The starting design was a 65-residue minibinder that lay with helices 1 and 3 against its target, a Rieske (2Fe-2S) protein from Gammaproteobacteria.

Target sequence: MKVQAARVDDIAEGTSKCVKLDGLRILLVKEKGEIFALENKCPHFGLSMEKGPISNGNITCPWHGSSFDVKTGANVDWVNSVAGIALPRWSQKLVAMGKEPQAVRTFPVTVENGSVFVNTA

Starting design: GRVERVWRAVLRFADAARRGRGIRRAWRALERQLRRAVREAPPEDARIYRIVLASHRFFFDMLMQ

This is the structural model for those sequences.
């Protein structure tokens, strides 16, 4: 089902905006003029990825540094920091808590007349 | 060793959190192990254990509201 989520102009380049659609928290990401939609729920602890850095087509969860391809939701890097402070490799498992790397759910996006539509089905 | 003892406590805490049972007891055990690690580890590693402690304390607080 296609749902109007936001205006394109409400999202600054290289940033994200969280919206609630059909009971889902959805993160709209603007990267190089294109809009992507991901579930706003980091698969590590379920925390919001809003305000996570966006770079080279990836969003990084600001809590523990897991990163995901904004187009596909594929995991790029997994639990490597606490609140932006890098963890040496020997300690990363102490924060991962036995959670294996996982992808983030993504949603199809269309843009029509400056409005962003998300397919939540 | 030290990392292994902390790791076991982390896993027990993770399991308690997932099951929704025994969370406070598992947290107290994890906190004790992390504070011990902070006291016993070389300074560089102790700093890391303090960061790990802060992360898990935040998560515990969220679980218990």
């Amino acid at each position: 089902m296609k749902v109007q989520a936001a205006r394109v102009d409400d999202i600054a380049e290289g940033t994200s905006k969280c919206v609630k659609l059909d009971g889902l928290r959805i993160l709209l990401v603007k990267e190089k003029g294109e809009i992507f939609a991901l579930e706003n729920k980091c698969p590590h602890f379920g925390l919001s990825m809003e305000k996570g850095p966006i770079s080279n087509g990836n969003i990084t969860c600001p809590w523990h540094g897991s990163s995901f391809d904004v187009k596909t939701g594929a995991n790029v890097d997994w639990v490597n920091s606490v609140a932006g402070i890098a963890l040496p490799r020997w300690s990363q498992k102490l924060v991962a808590m036995g959670k294996e790397p996982q992808a983030v759910r993504t949603f199809p996006v269309t843009v029509e007349n400056g409005s962003v539509f998300v397919n939540t089905a | 060793g030290r990392v292994e003892r902390v790791w076991r406590a982390v896993l027990r805490f993770a399991d308690a959190a997932r099951r929704g049972r025994g969370i406070r007891r598992a947290w107290r055990a994890l906190e004790r192990q992390l504070r011990r690690a902070v006291r016993e580890a070389p300074p560089e590693d102790a700093r890391i254990y303090r960061i790990v402690l802060a992360s898990h304390r935040f998560f515990f607080d969220m679980l218990m509201q």

Binder helix 1 rested on the target's short W90–V95 helix and on M97 just beyond it. Helix 3 shared that surface and extended to target loop residues F45, L47, W63, H64, V82 and P88. Contacts were mostly hydrophobic, with hydrogen bonds from binder S55 to target H64 and from binder H56 to the backbone of target L94.

All structures and effects on binding described here were computed, not measured. Each trial made one substitution in the parent, the best design up to that point, and the parent stayed the same unless a replacement is noted.

When I48E was introduced, the predicted verdict was a large impairment. Binder I48, on helix 3, had nestled against target P88 and W90, and the variant could not be placed reliably. A carboxylate probably paid too much to shed its water against those largely nonpolar rings.

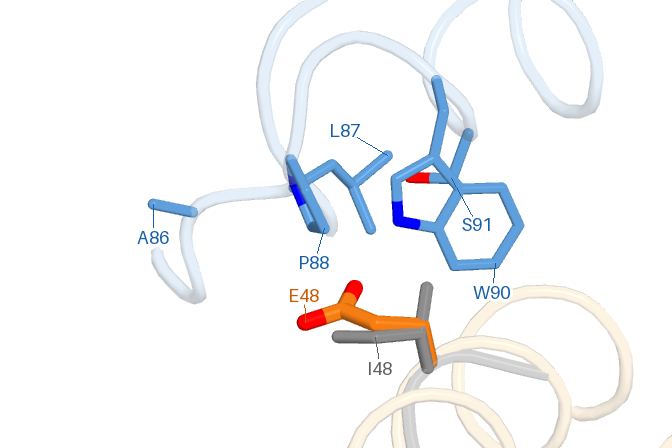
I48E overlaid on the parent's pose near target P88 and W90, with the old side chain gray, the new one orange and target residues blue. The close-ups each come from a single predicted structure, whose polar contacts are dashed; the text goes by what most predictions agree on, which may be fewer bonds.

The next trial took V10R, which greatly worsened predicted binding. The helix 1 valine had sat against target L94 and M97, whereas arginine left the binding mode uncertain. A long, charged side chain likely fitted poorly in this hydrophobic space.

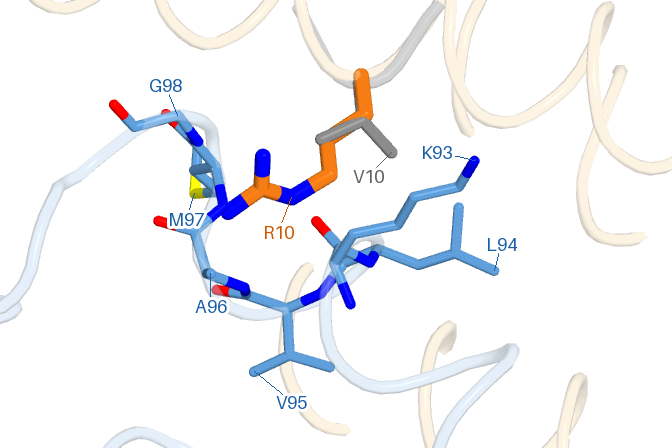
V10R overlaid on the parent's pose near target L94 and M97.

For F59V, predicted affinity was sharply down. The phenylalanine on helix 3 had touched both target F45 and M97, and no dependable pose emerged without it. Valine was presumably too short to span the two, and its β-branching is also less suited to a helix.

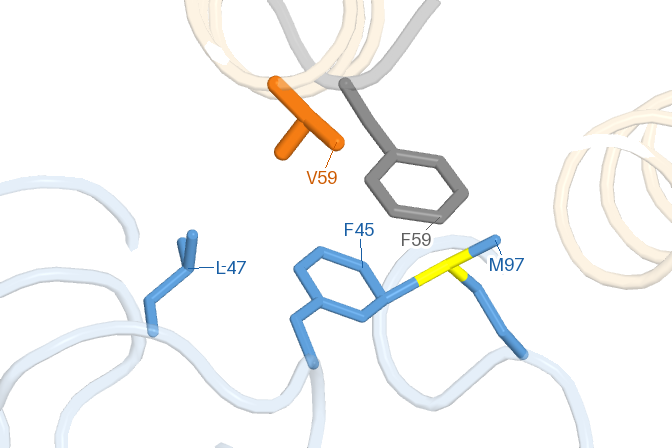
F59V with target F45, L47 and M97.

As a variant of the parent, L11T was a weaker binder in the prediction. The helix 1 leucine had only grazed target M97 and G98, and threonine made no consistent contact. So small a loss hardly explained the result, and threonine's lower helix propensity may have contributed.

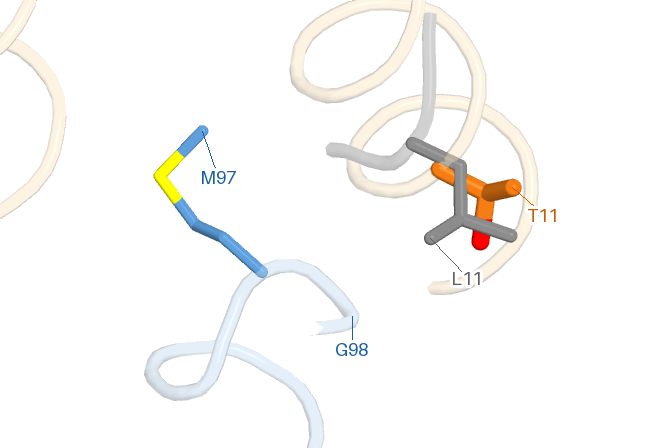
L11T with target M97 and G98.

V52P pushed computed binding steeply downward. Binder V52 had rested on target L94 and V95, and the proline variant found no convincing placement. Proline lacks the amide hydrogen that a helix needs, so it probably distorted helix 3 at the center of the interface.

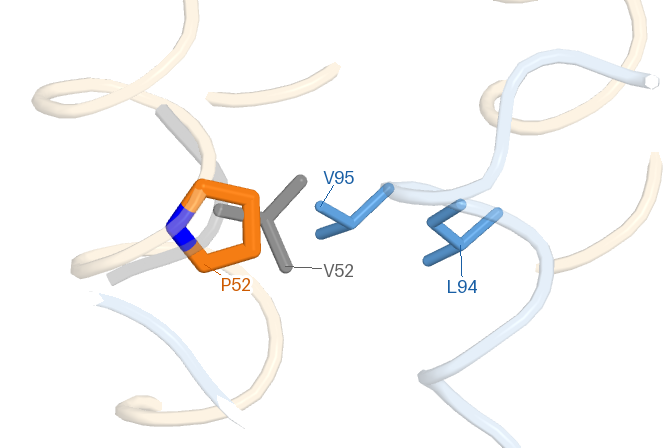
V52P overlaid on the parent's pose near target L94 and V95.

With F59K, predicted binding improved over the parent. Lysine touched target F45 and M97 just as phenylalanine had, so the contacts did not explain the gain. Its methylene chain may have supplied the necessary reach while leaving a flexible, polar tip. This variant became the parent.

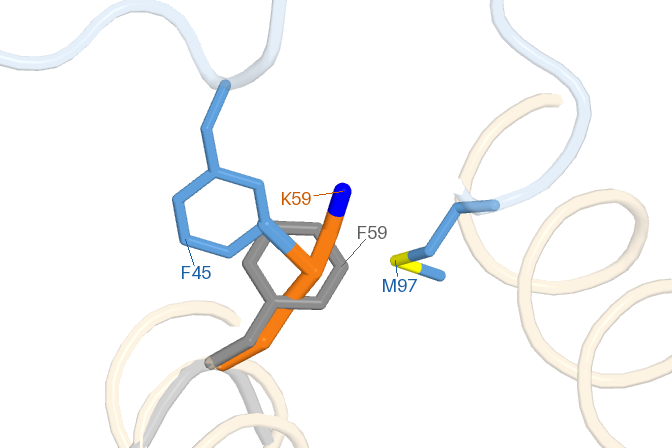
F59K with target F45 and M97.

When W7Y was made, the computed verdict was essentially no change. Tyrosine lay against target K93 and L94 as the helix 1 tryptophan had, suggesting that a single ring covered this patch adequately.

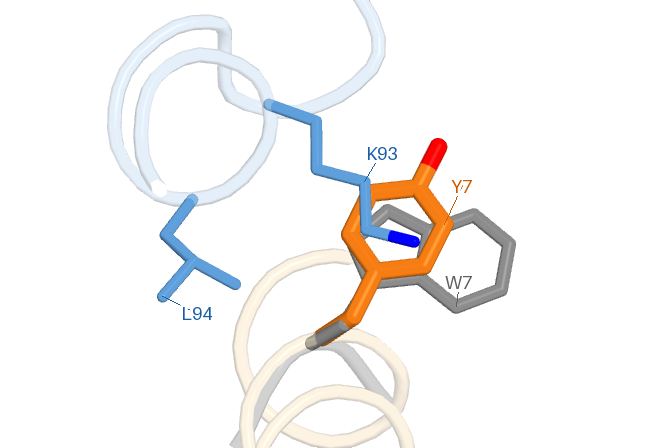
W7Y with target K93 and L94.

Next came S55D, which greatly improved predicted binding. Aspartate kept the serine's hydrogen bond to target H64 and its contact with V82, and it also pressed against H64 and V95. Elsewhere, binder K59 gained a hydrogen bond to the target V95 backbone and binder L63 reached target F45, while binder V10 and H56 lost target M97. The carboxylate was plausibly a stronger partner for the histidine and may have helped orient K59, a helical turn away. The new parent carried both F59K and S55D.

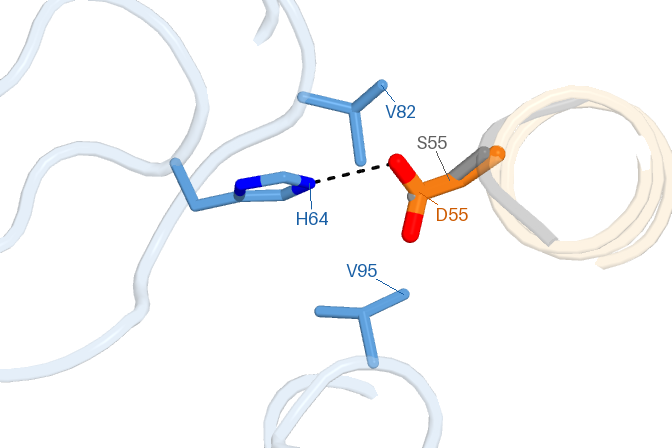
S55D with target H64, V82 and V95.

For V3Y, predicted affinity was about flat. Near the start of helix 1, tyrosine kept the valine's contact with target W90 and added L94. Other contacts shifted both ways: binder K59 gained a hydrogen bond to target H44, for example, while binder Y49 lost target L94 and binder V52 lost target V95. The gains and losses may have canceled.

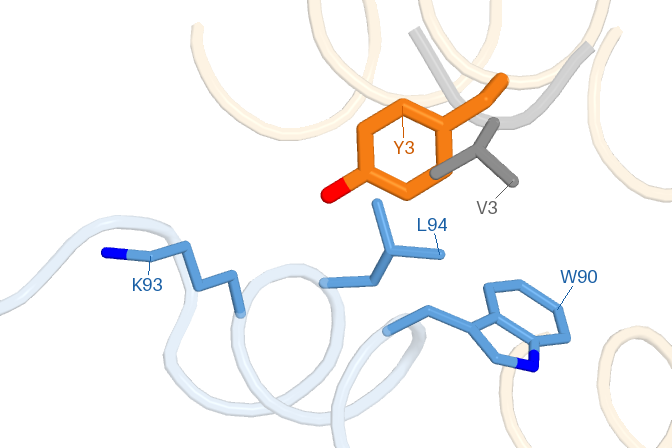
V3Y with target W90, K93 and L94.

The M62Y variant was modelled as binding about as well as the parent. Methionine, near the end of helix 3, had touched target F45, and tyrosine reached both F45 and L47. Extra coverage at this edge apparently counted for little.

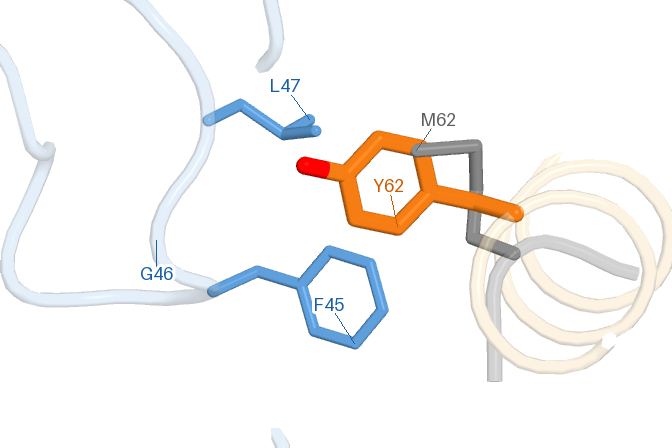
M62Y with target F45, G46 and L47.

K59H moved expected binding downward. Histidine still touched target F45 and M97 but lost the lysine's hydrogen bond to the target V95 backbone. Binder V10 and H56 regained target M97, while binder F58 and L63 lost target L47 and F45, respectively. The shorter, mostly neutral imidazole probably could not stand in for the lysine's amine.

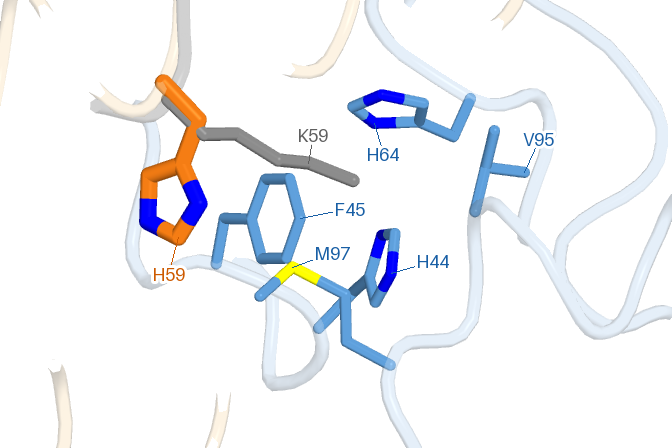
K59H with target F45, V95 and M97, among others.

With L11H, computed binding held about steady. Histidine settled against target G98, which leucine had only brushed in this parent. Alongside L11T, this suggested that the position tolerated polarity, and that threonine's small, branched shape was the likelier problem.

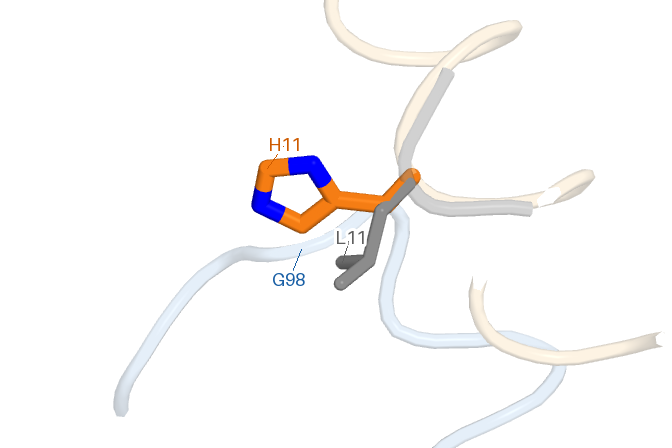
L11H with target G98.

When A17V was introduced, the prediction showed no real change. The helix 1 alanine had no regular target contact, and valine only skimmed target M97. The position seemed too peripheral for a little added bulk to matter.

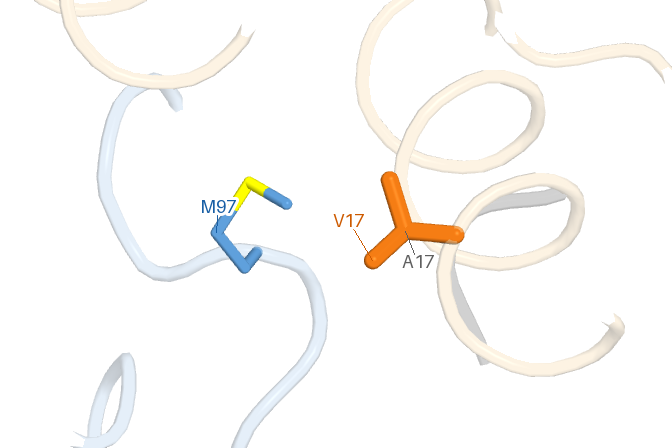
A17V with target M97.

Another trial took K59W, which worsened predicted binding. Tryptophan kept target F45 but lost both M97 and the hydrogen bond to the V95 backbone. Binder D55 also lost target V95, and binder F58 and L63 drew away from the target's F45–L47 loop. New helix 1 contacts with target L94 and M97 apparently did not compensate for a rigid ring in place of the amine.

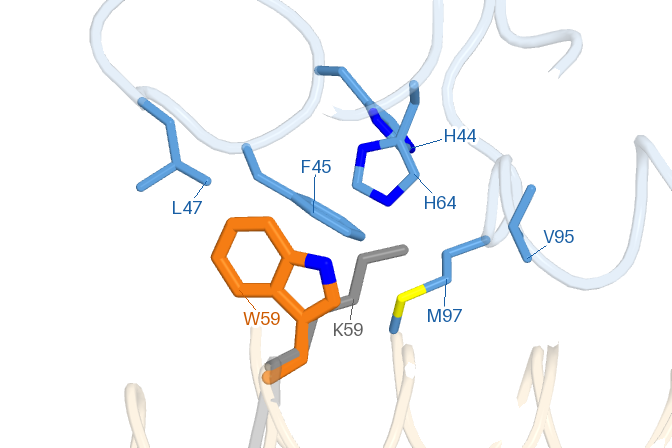
K59W with target F45, L47, V95 and M97, among others.

For K59F, predicted affinity was down. Restoring the starting residue, now alongside D55, preserved contact with target F45 and M97 but removed the hydrogen bond to the V95 backbone. Binder D55 again lost target V95, and binder L63 lost target F45. Lysine was thus favored over phenylalanine with either serine or aspartate at binder position 55.

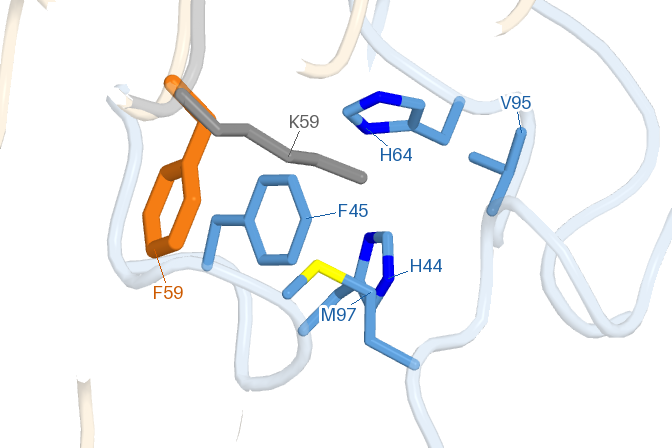
K59F with target F45, V95 and M97, among others.

The W7F variant was predicted to be roughly as effective as the parent. Phenylalanine retained target K93 and L94, while binder V10 picked up target M97 and binder D55 lost target V95. As with tyrosine, the aromatic face seemed sufficient, with no need for the indole nitrogen.

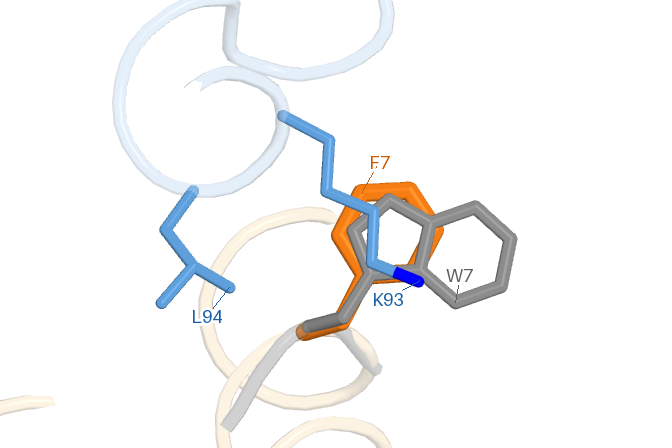
W7F with target K93 and L94.

K59Y lowered computed binding. Tyrosine touched target F45 and M97, but its hydroxyl did not take over the hydrogen bond to the V95 backbone. Binder D55 and L63 again lost target V95 and F45, respectively. Every ring tried here fell short of lysine, which suggested a preference for a flexible chain ending in a positive charge.

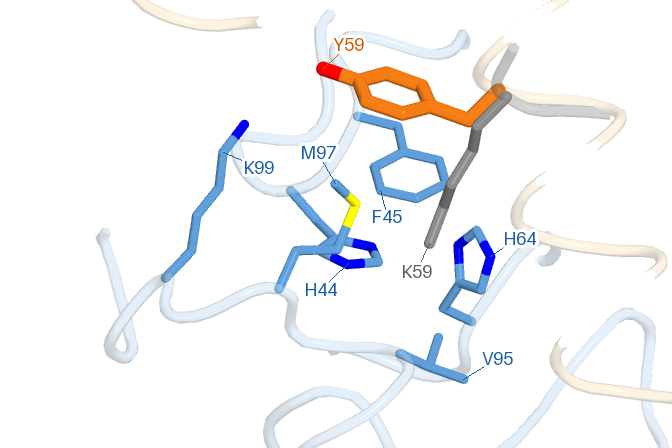
K59Y with target F45, V95 and M97, among others.

With I48M, predicted binding deteriorated relative to the parent. Methionine still touched target P88 and W90, but binder V52 and D55 both lost target V95, even as binder I51 gained target I85. The longer side chain may have shifted helix 3. Together with I48E, this implied that the site favored isoleucine's compact shape as well as its hydrophobicity.

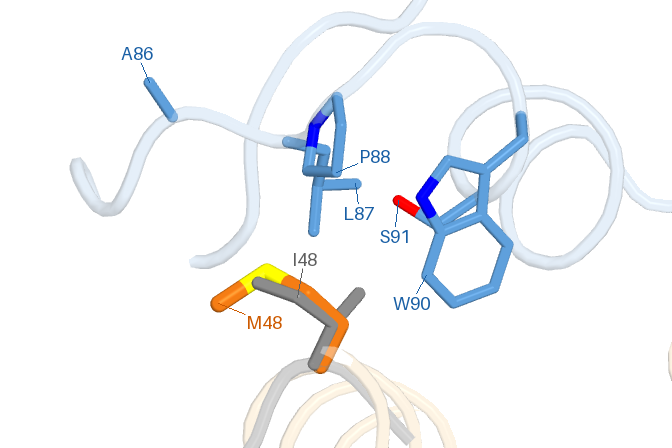
I48M with target P88 and W90, among others.

The best design overall carried F59K and S55D. It had a confidently modelled interface and was predicted to bind far better than the starting design.

Final design: GRVERVWRAVLRFADAARRGRGIRRAWRALERQLRRAVREAPPEDARIYRIVLADHRFKFDMLMQ

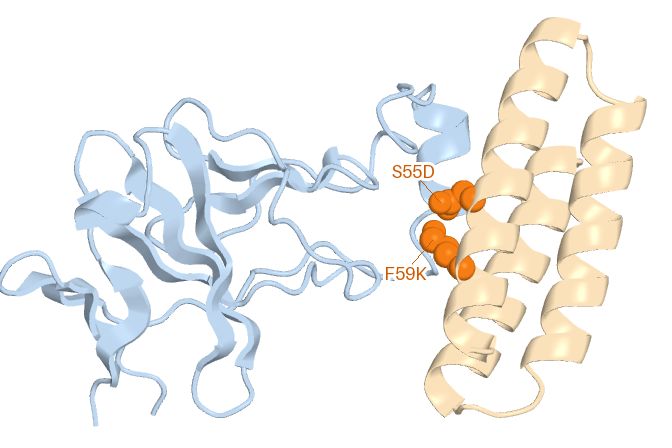
The final complex, with the target pale blue, the binder pale orange and the substituted side chains D55 and K59 as orange spheres.

For this target, the predictions favored a hydrophobic core with well-placed polar groups on helix 3. The core included binder I48 against target P88 and W90, binder V10 against target L94, and binder V52 against target L94 and V95. The gains came from aspartate at binder position 55, hydrogen bonded to target H64, and lysine at 59, long enough to touch target F45 and M97 and bond to the V95 backbone. Any of the aromatics tried served at binder position 7, while larger side chains at 3, 17 and 62 brought no clear benefit.

The predictions argued against glutamate or methionine at binder position 48, arginine at 10, threonine at 11, proline at 52, and valine or a ring in place of the lysine at 59. They rewarded side chains that matched the local shape and chemistry more than those that simply touched more of the target.